# Reading a nanobody interface on a plasmid stabilization protein

## The starting design and how it sat

The starting design was a 122-residue nanobody set against a plasmid stabilization protein from unclassified Chloroflexota, or possibly one domain of it. All structures and outcomes here were predicted by computation, and none was measured.

Target sequence: MARAIRYHEQFRQDLDERVRWLARDRSPEQSESLQRELRAFIKRVTAFPGLGEEVEKIDTISYRVRLLGEPLPYLVWYSYDEADADGAVSLLMLLHEAQDRARFDPHRFDDE

Starting nanobody: QVQLQESGGGLVQPGGSLRLSCSASGSTKPFTFMGWYRQALGKQRELVANILTKGGAIYIDSVKGRFTISRDNAKNMVYLQMNSLKPEDTAVYFCNAFLVSFGGKIKMTQYWGQGTQVTVSS

Predicted complex (target, then binder):
């Protein structure tokens, strides 16, 4: 049975910002491609939450990262509870790896 | 405190090779990923390659097939093997490392080396 999906506020902000940037500064087709790739990823990860590379585990919660397809070098961070087979997959944040041209903000998470 | 130190830059003929190395020290947590960025004169700094802890690598299109990133977690090192170098690869190359923490508030911290010059001159 596929798990439910939950969207962290940071992920929603990341996605909205990226969709707007692509539509404004690239093309609507690239924005649509990102959204299509994300939907495909969600379908896979809700069925197979161990898909990504585990970055950190706190208690039973696995925090993972996955590369979101070519030609879009996006990284999706997500988590799920390994002890709860019915628990949701939480999408945590979205980062474009080649964003130095588009903007990288080292203060994005306000930590230092 | 985290410190990144690059080495291996220099002057090379087109078609030549260089191997960049970066050592990382001072982290109390494993780096989520490490990588290389470059900045050519008058241009913005751009990603070249990143590598996750277990070897998943990302390259920009202009270097695919020519550059190989690798990581030695035991030595806390990241390497960039640059083959078939072209004049457009001329830049200052910066080592980069990220820590992402999920305990409590999501926290991302980025660290940079000082850079090493790579010059490909015909």
């Amino acid at each position: 049975m596929a798990r439910a999906i939950r969207y962290h506020e940071q992920f929603r902000q990341d996605l909205d910002e990226r969709v707007r940037w692509l539509a404004r500064d690239r093309s609507p087709e690239q924005s649509e491609s990102l959204q299509r790739e994300l939907r495909a990823f969600i379908k896979r990860v809700t069925a197979f939450p161990g898909l990504g590379e585990e970055v950190e585990k706190i208690d039973t919660i696995s925090y993972r990262v996955r590369l979101l397809g070519e030609p879009l070098p996006y990284l999706v961070w997500y988590s799920y509870d390994e002890a709860d087979a019915d628990g949701a997959v939480s999408l945590l944040m979205l980062l474009h790896e080649a964003q130095d041209r588009a903007r990288f903000d080292p203060h994005r998470f306000d930590d230092e | 405190q985290v410190q990144l130190q690059e080495s291996g830059g220099g002057l090379v003929q087109p078609g030549g090779s260089l191997r960049l190395s970066c050592s990382a020290s001072g982290s109390t947590k494993p780096f989520t990923f490490m990588g290389w960025y470059r900045q050519a004169l008058g241009k913005q700094r751009e990603l070249v390659a990143n590598i996750l802890t277990k070897g998943g690598a990302i390259y920009i299109d202009s270097v695919k097939g020519r550059f190989t990133i690798s990581r030695d977690n035991a030595k806390n090192m990241v390497y960039l093997q640059m083959n078939s170098l072209k004049p457009e690869d001329t830049a200052v190359y910066f080592c980069n490392a990220f820590l992402v923490s999920f305990g409590g508030k999501i926290k991302m911290t980025q660290y940079w080396g000082q850079g090493t010059q790579v010059t490909v001159s015909s």

Numbering is sequential along each chain, with no antibody scheme applied.

The nanobody lay across the target's strands and neighbouring loops. In CDR1, Phe33 rested on target Leu75 and Trp77. CDR2 made backbone hydrogen bonds to target Glu53, while CDR3 reached target Tyr63, Trp77, Leu92 and Met93. Each design below carried mutations in the nanobody and was compared with the parent, the best design up to that point.

## CDR3 and the central strands

The first design changed phenylalanine 33 to asparagine and phenylalanine 102 to tryptophan. Phe33 had touched target Leu75 and Trp77, while Phe102 lay against Tyr63, Trp77 and Leu92 and hydrogen-bonded through its backbone to Glu56. Predicted affinity fell, and no reliable placement emerged. Either a polar group on a hydrophobic patch or an oversized ring could have been responsible.

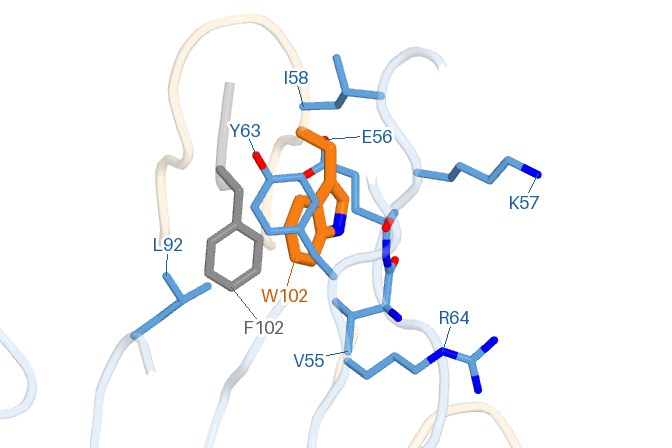
Phenylalanine 102 to tryptophan, overlaid on the parent's pose near target Val55, Tyr63 and Leu92, with the old side chain gray, the new one orange and target residues blue. Dashes in these pictures mark polar contacts in a single prediction; the text follows the consensus of the predictions, so the two can differ.

The mutation of lysine 107 to arginine altered a residue with no lasting target contact. Predicted affinity held about level. Arg107 formed a salt bridge with target Asp110, but an exposed charge pair may gain little over contact with water.

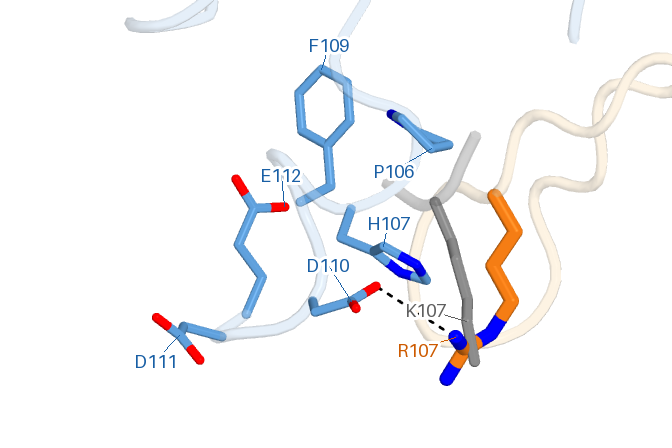
Lysine 107 to arginine near target Phe109 and Asp110.

Next came threonine 53 to aspartate with isoleucine 106 to glycine. The Thr53 backbone had bonded to target Glu53, and Ile106 had touched His8, Leu92, Met93 and Phe109. The pair was expected to hurt, and the complex could not be modelled with confidence. Aspartate may have repelled the glutamate, and glycine removed a hydrophobic side chain.

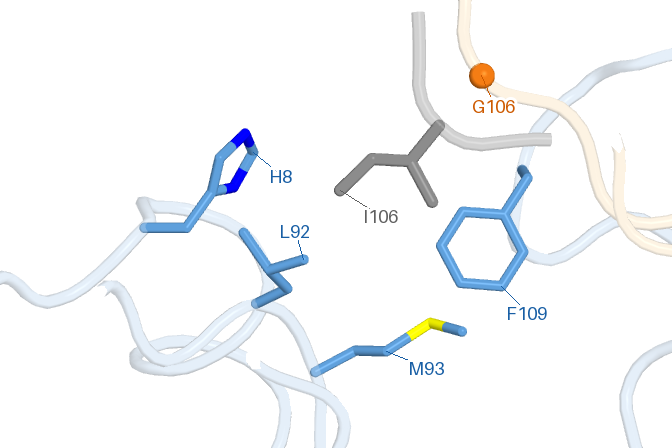
Isoleucine 106 to glycine, overlaid on the parent's pose beside target His8, Leu92, Met93 and Phe109.

Changing phenylalanine 33 to tryptophan enlarged the ring lying on target Leu75 and Trp77. The prediction hardly moved. Trp33 kept both neighbours and reached Leu95, Glu97 and Arg101, so there seemed to be room for bulk but no reward for it.

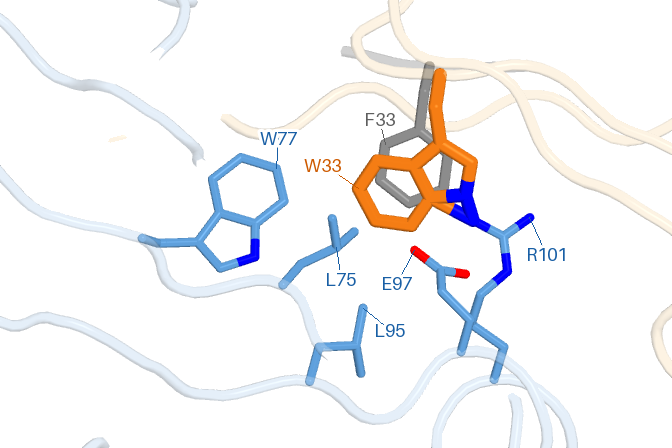
Phenylalanine 33 to tryptophan among target Leu75, Trp77, Leu95, Glu97 and Arg101.

Another design combined serine 101 to histidine, phenylalanine 102 to leucine and glutamine 110 to serine. Ser101 had grazed target Glu56, Phe102 had sat by Tyr63 and Trp77, and Gln110 had touched Phe104. Predicted affinity dropped, with no dependable pose. Losing a ring among aromatic neighbours was one plausible cause.

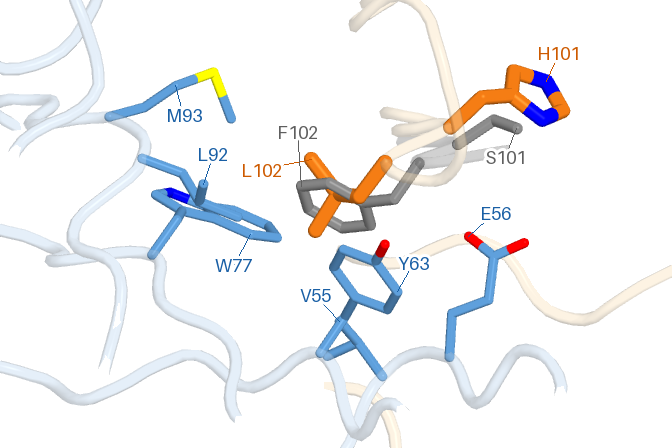
Phenylalanine 102 to leucine and serine 101 to histidine near target Glu56, Tyr63 and Trp77.

The mutation of methionine 108 to threonine shortened a side chain resting on target Met93 and Phe109. This was expected to help, and the design became the parent. Thr108 kept both contacts. Elsewhere, nanobody Thr32 traded target Val55 for Trp77, Phe98 reached Trp77, and nanobody Ile58 reached Pro73. A compact side chain may have let the surrounding loops settle better.

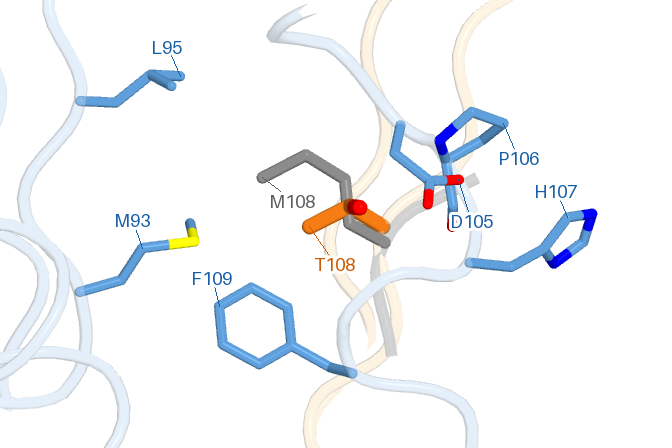
Methionine 108 to threonine beside target Met93 and Phe109.

## The loops around target Val55, Glu56 and Ile58

One design joined lysine 29 to arginine, threonine 32 to asparagine, glycine 103 to arginine and lysine 105 to glycine. Lys29 had formed a salt bridge with target Glu56, Thr32 had touched Trp77, Gly103 had brushed Glu56 and Ile58, and Lys105 had no steady partner. Predicted affinity rose, and all four were carried forward. Arg29 only grazed target Val55, Asn32 rested on it, and Gly105 stayed free. Arg103 lay against target Ile58, perhaps covering it with its long aliphatic stem. No mutation could be credited alone, but the salt bridge appeared dispensable.

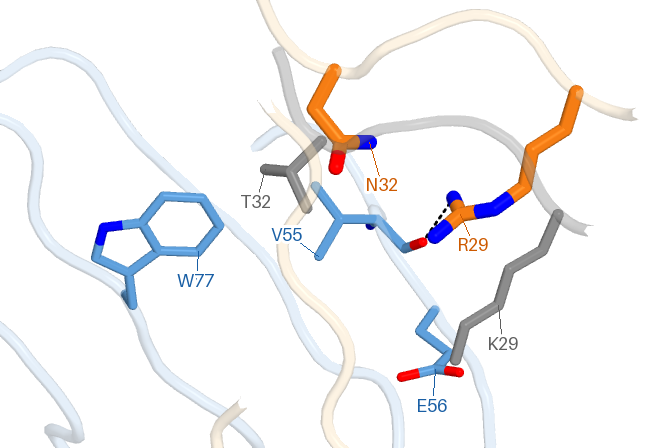
Threonine 32 to asparagine and lysine 29 to arginine near target Val55, Glu56 and Trp77.

Isoleucine 58 to valine was then combined with arginine 103 to isoleucine and isoleucine 106 to glycine. Nanobody Ile58 had touched target Leu67, Pro73 and Glu97, Arg103 had covered target Ile58, and Ile106 had met Leu92. Predicted affinity fell steeply, and the placement became uncertain. Shortening side chains at separate contact points may have removed too much packing.

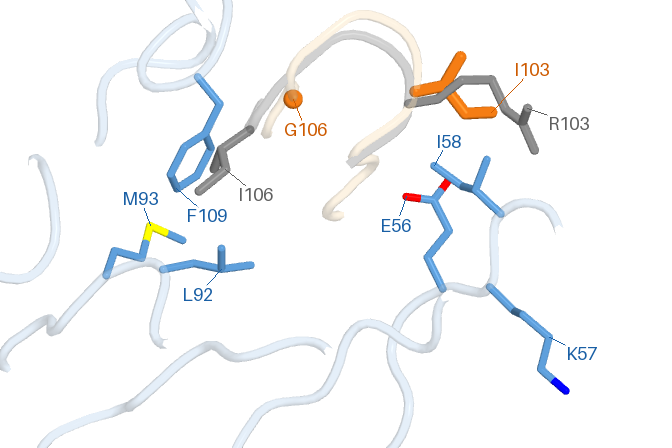
Isoleucine 106 to glycine and arginine 103 to isoleucine near target Ile58, Leu92 and Met93.

The following design carried phenylalanine 33 to tyrosine, isoleucine 58 to leucine, phenylalanine 98 to methionine and phenylalanine 102 to leucine. All three phenylalanines had touched target Trp77, and nanobody Ile58 had rested on Leu67, Pro73 and Glu97. The set was expected to hurt badly, and it gave no trustworthy pose. Each swap was conservative, but together they probably disturbed the fit around Trp77.

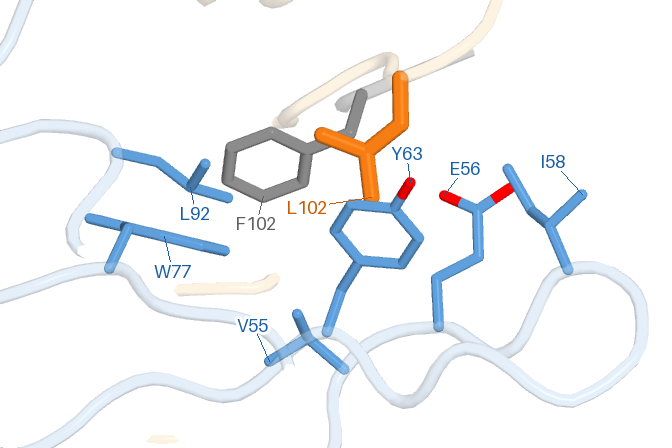
Phenylalanine 102 to leucine near target Tyr63, Trp77 and Leu92.

With glycine 104 to leucine, a position lacking steady target contact received a side chain. Predicted affinity was essentially unchanged. Leu104 found no partner either, so its hydrophobic surface probably went unused.

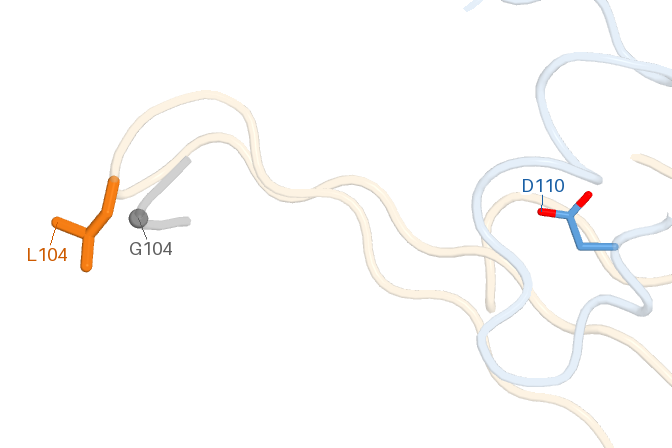
Glycine 104 to leucine, shown with target Asp110.

Asparagine 50 to leucine came paired with arginine 103 to glycine. Asn50 had hydrogen-bonded to target Glu97, and Arg103 had leaned on target Ile58. Here predicted affinity declined. Leu50 made no lasting contact, Gly103 merely brushed target Glu56 and Ile58, and the pose shifted, costing framework contacts with target Ala98 and Arg101. Leucine cannot replace an amide's hydrogen bond, though the lost arginine may have mattered as well.

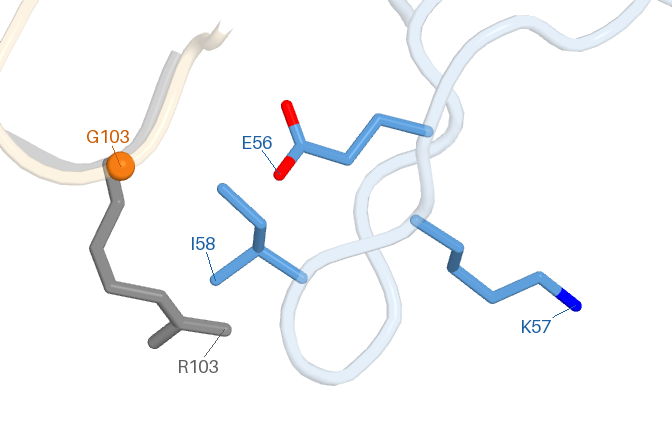
Arginine 103 to glycine beside target Glu56, Lys57 and Ile58.

A further design made the mutations asparagine 50 to lysine, lysine 54 to histidine, phenylalanine 102 to aspartate and isoleucine 106 to valine. In that order, the old residues had contacted target Glu97, Glu53, the patch around Tyr63, and Leu92. A large fall in predicted affinity followed, without a credible pose. Aspartate was a natural suspect, since it brought negative charge to a hydrophobic site beside target Glu56.

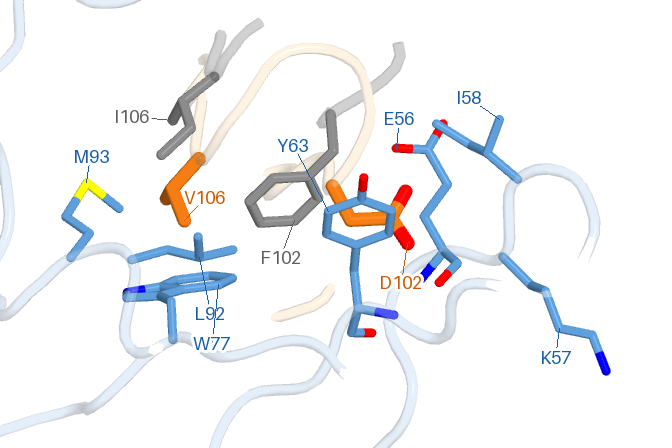
Phenylalanine 102 to aspartate and isoleucine 106 to valine, overlaid on the parent's pose near target Glu56, Tyr63, Trp77 and Leu92.

## The strand surface and the edge at target Glu53

Phenylalanine 33 to leucine was tried with glycine 104 to histidine. Phe33 had by then touched target Val65, Leu75 and Trp77, while Gly104 had no regular partner. Predicted affinity went up, making this the new parent. Leu33 touched only target Leu75, His104 stayed free, and nanobody Leu52 gained contact with Val65. The smaller residue may have let CDR2 approach, although the contacts did not clearly explain the gain.

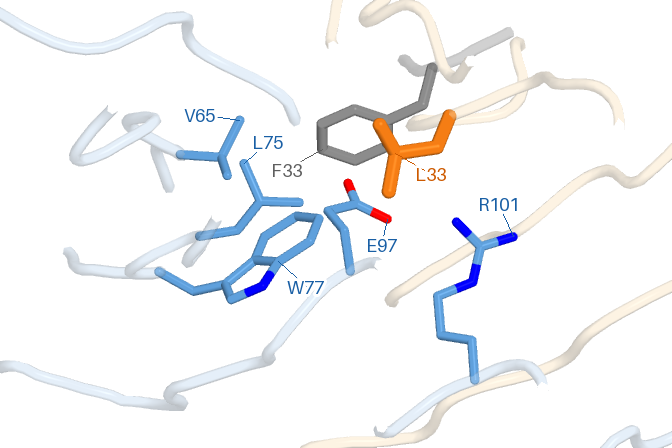
Phenylalanine 33 to leucine near target Val65, Leu75 and Trp77.

Leucine 52 to lysine, tyrosine 59 to valine, alanine 97 to tyrosine and phenylalanine 102 to tyrosine arrived together. Leu52 had rested on target Val65 and Leu75, Tyr59 had no steady contact, Ala97 had grazed Arg101, and Phe102 had met Glu56, Tyr63, Trp77 and Leu92. The combination was expected to hurt severely, leaving the binding mode unresolved. Placing lysine's charge on a hydrophobic surface could have contributed.

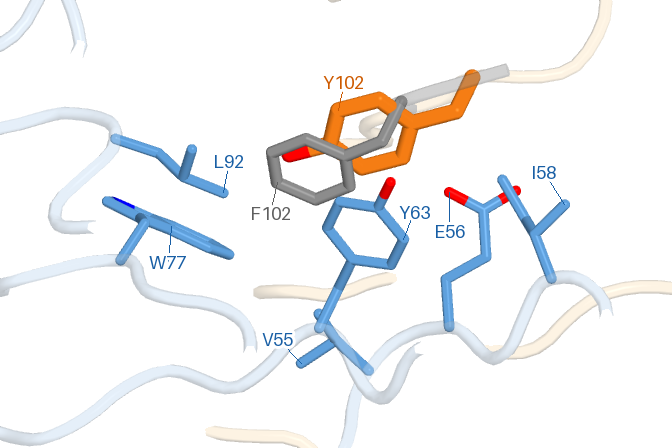
Phenylalanine 102 to tyrosine, overlaid on the parent's pose near target Tyr63, Trp77 and Leu92.

Phenylalanine 102 to tyrosine returned, now with isoleucine 58 to valine. Phe102 had the same neighbours, and nanobody Ile58 had touched target Leu67, Pro73 and Glu97. Predicted affinity fell. Tyr102 kept the backbone bond to target Glu56 and gained Val55 but lost Trp77, while Val58 lost Glu97. Even a hydroxyl added or a methyl removed could apparently upset the fit.

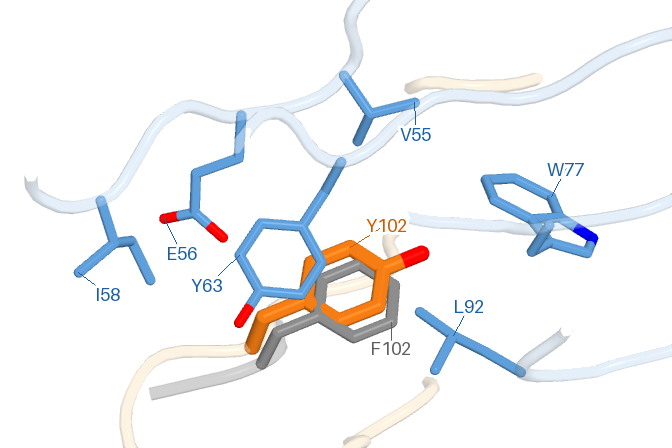
Phenylalanine 102 to tyrosine among target Val55, Glu56, Tyr63, Trp77 and Leu92.

Changing lysine 54 to glycine removed a side chain lying against target Glu53, to which its backbone also bonded. This was expected to make little difference. Gly54 kept the hydrogen bond, suggesting that the backbone did the useful work.

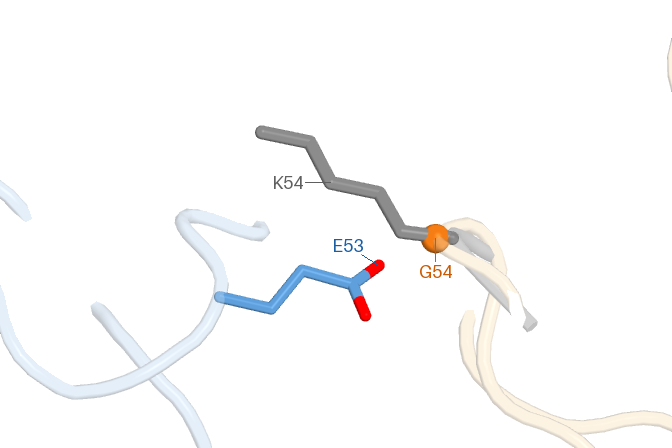
Lysine 54 to glycine beside target Glu53.

Leucine 33 to valine was combined with threonine 53 to lysine and glycine 56 to serine. Leu33 had touched target Leu75, Thr53 had bonded to Glu53 through both backbone and side chain, and Gly56 had no steady contact. Predicted affinity rose, and the mutations were kept. The pose shifted, with Val33 meeting target Trp77, Lys53 retaining the backbone bond and Ser56 grazing Leu67. Lysine may have suited the acidic edge and valine allowed a closer seat, but their effects were not separated.

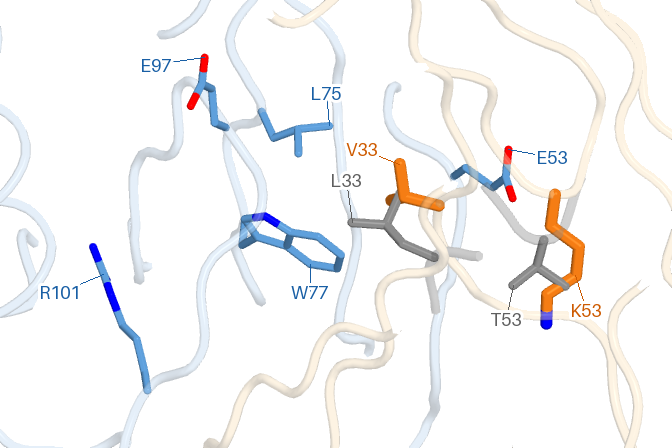
Leucine 33 to valine and threonine 53 to lysine near target Glu53, Leu75 and Trp77.

## What the target wanted

That last design was the best overall, with a confidently modelled interface and a predicted affinity far above the start.

Final nanobody: QVQLQESGGGLVQPGGSLRLSCSASGSTRPFNVMGWYRQALGKQRELVANILKKGSAIYIDSVKGRFTISRDNAKNMVYLQMNSLKPEDTAVYFCNAFLVSFRHGIKTTQYWGQGTQVTVSS

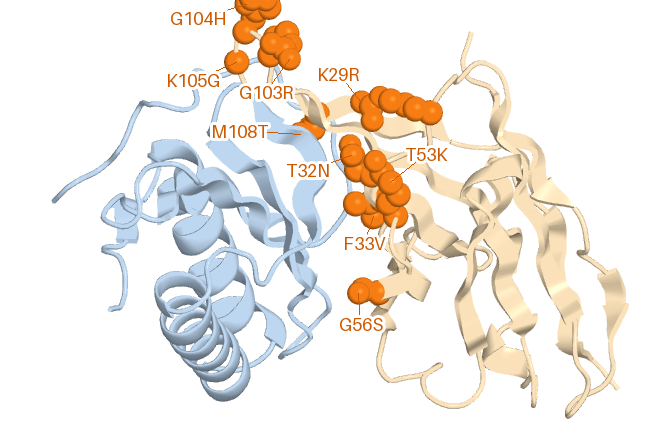
The whole final complex, with the target pale blue, the nanobody pale orange and side chains that differ from the start as orange spheres.

The predictions favored hydrophobic cover for the target's strands. Nanobody Val33, Phe98 and Val100 surrounded target Trp77, Phe102 met Val55 and Tyr63, and Ile106 met Leu92 and Met93. In CDR2, Leu52 and Ile58 covered target Val65, Leu67 and Pro73. Every design replacing nanobody Phe102, Ile106 or Ile58 lost predicted affinity, although none of those mutations was tested alone.

Compact side chains were favored at nanobody position 108, where threonine was the only isolated gain, and, less certainly, at 33. Arg103 seemed to suit target Ile58. At target Glu53, the predictions favored backbone hydrogen bonds from nanobody positions 53 and 54, with lysine at 53. Designs replacing nanobody Asn50 also fared worse, though its bond to target Glu97 did not persist in the final pose.

Extra bulk at position 33 or 104 and a peripheral salt bridge brought no clear predicted gain. The features to avoid, on this evidence, were negative charge near target Glu53 and Glu56, charged groups on the hydrophobic strand surface, and glycine in place of a well-packed side chain.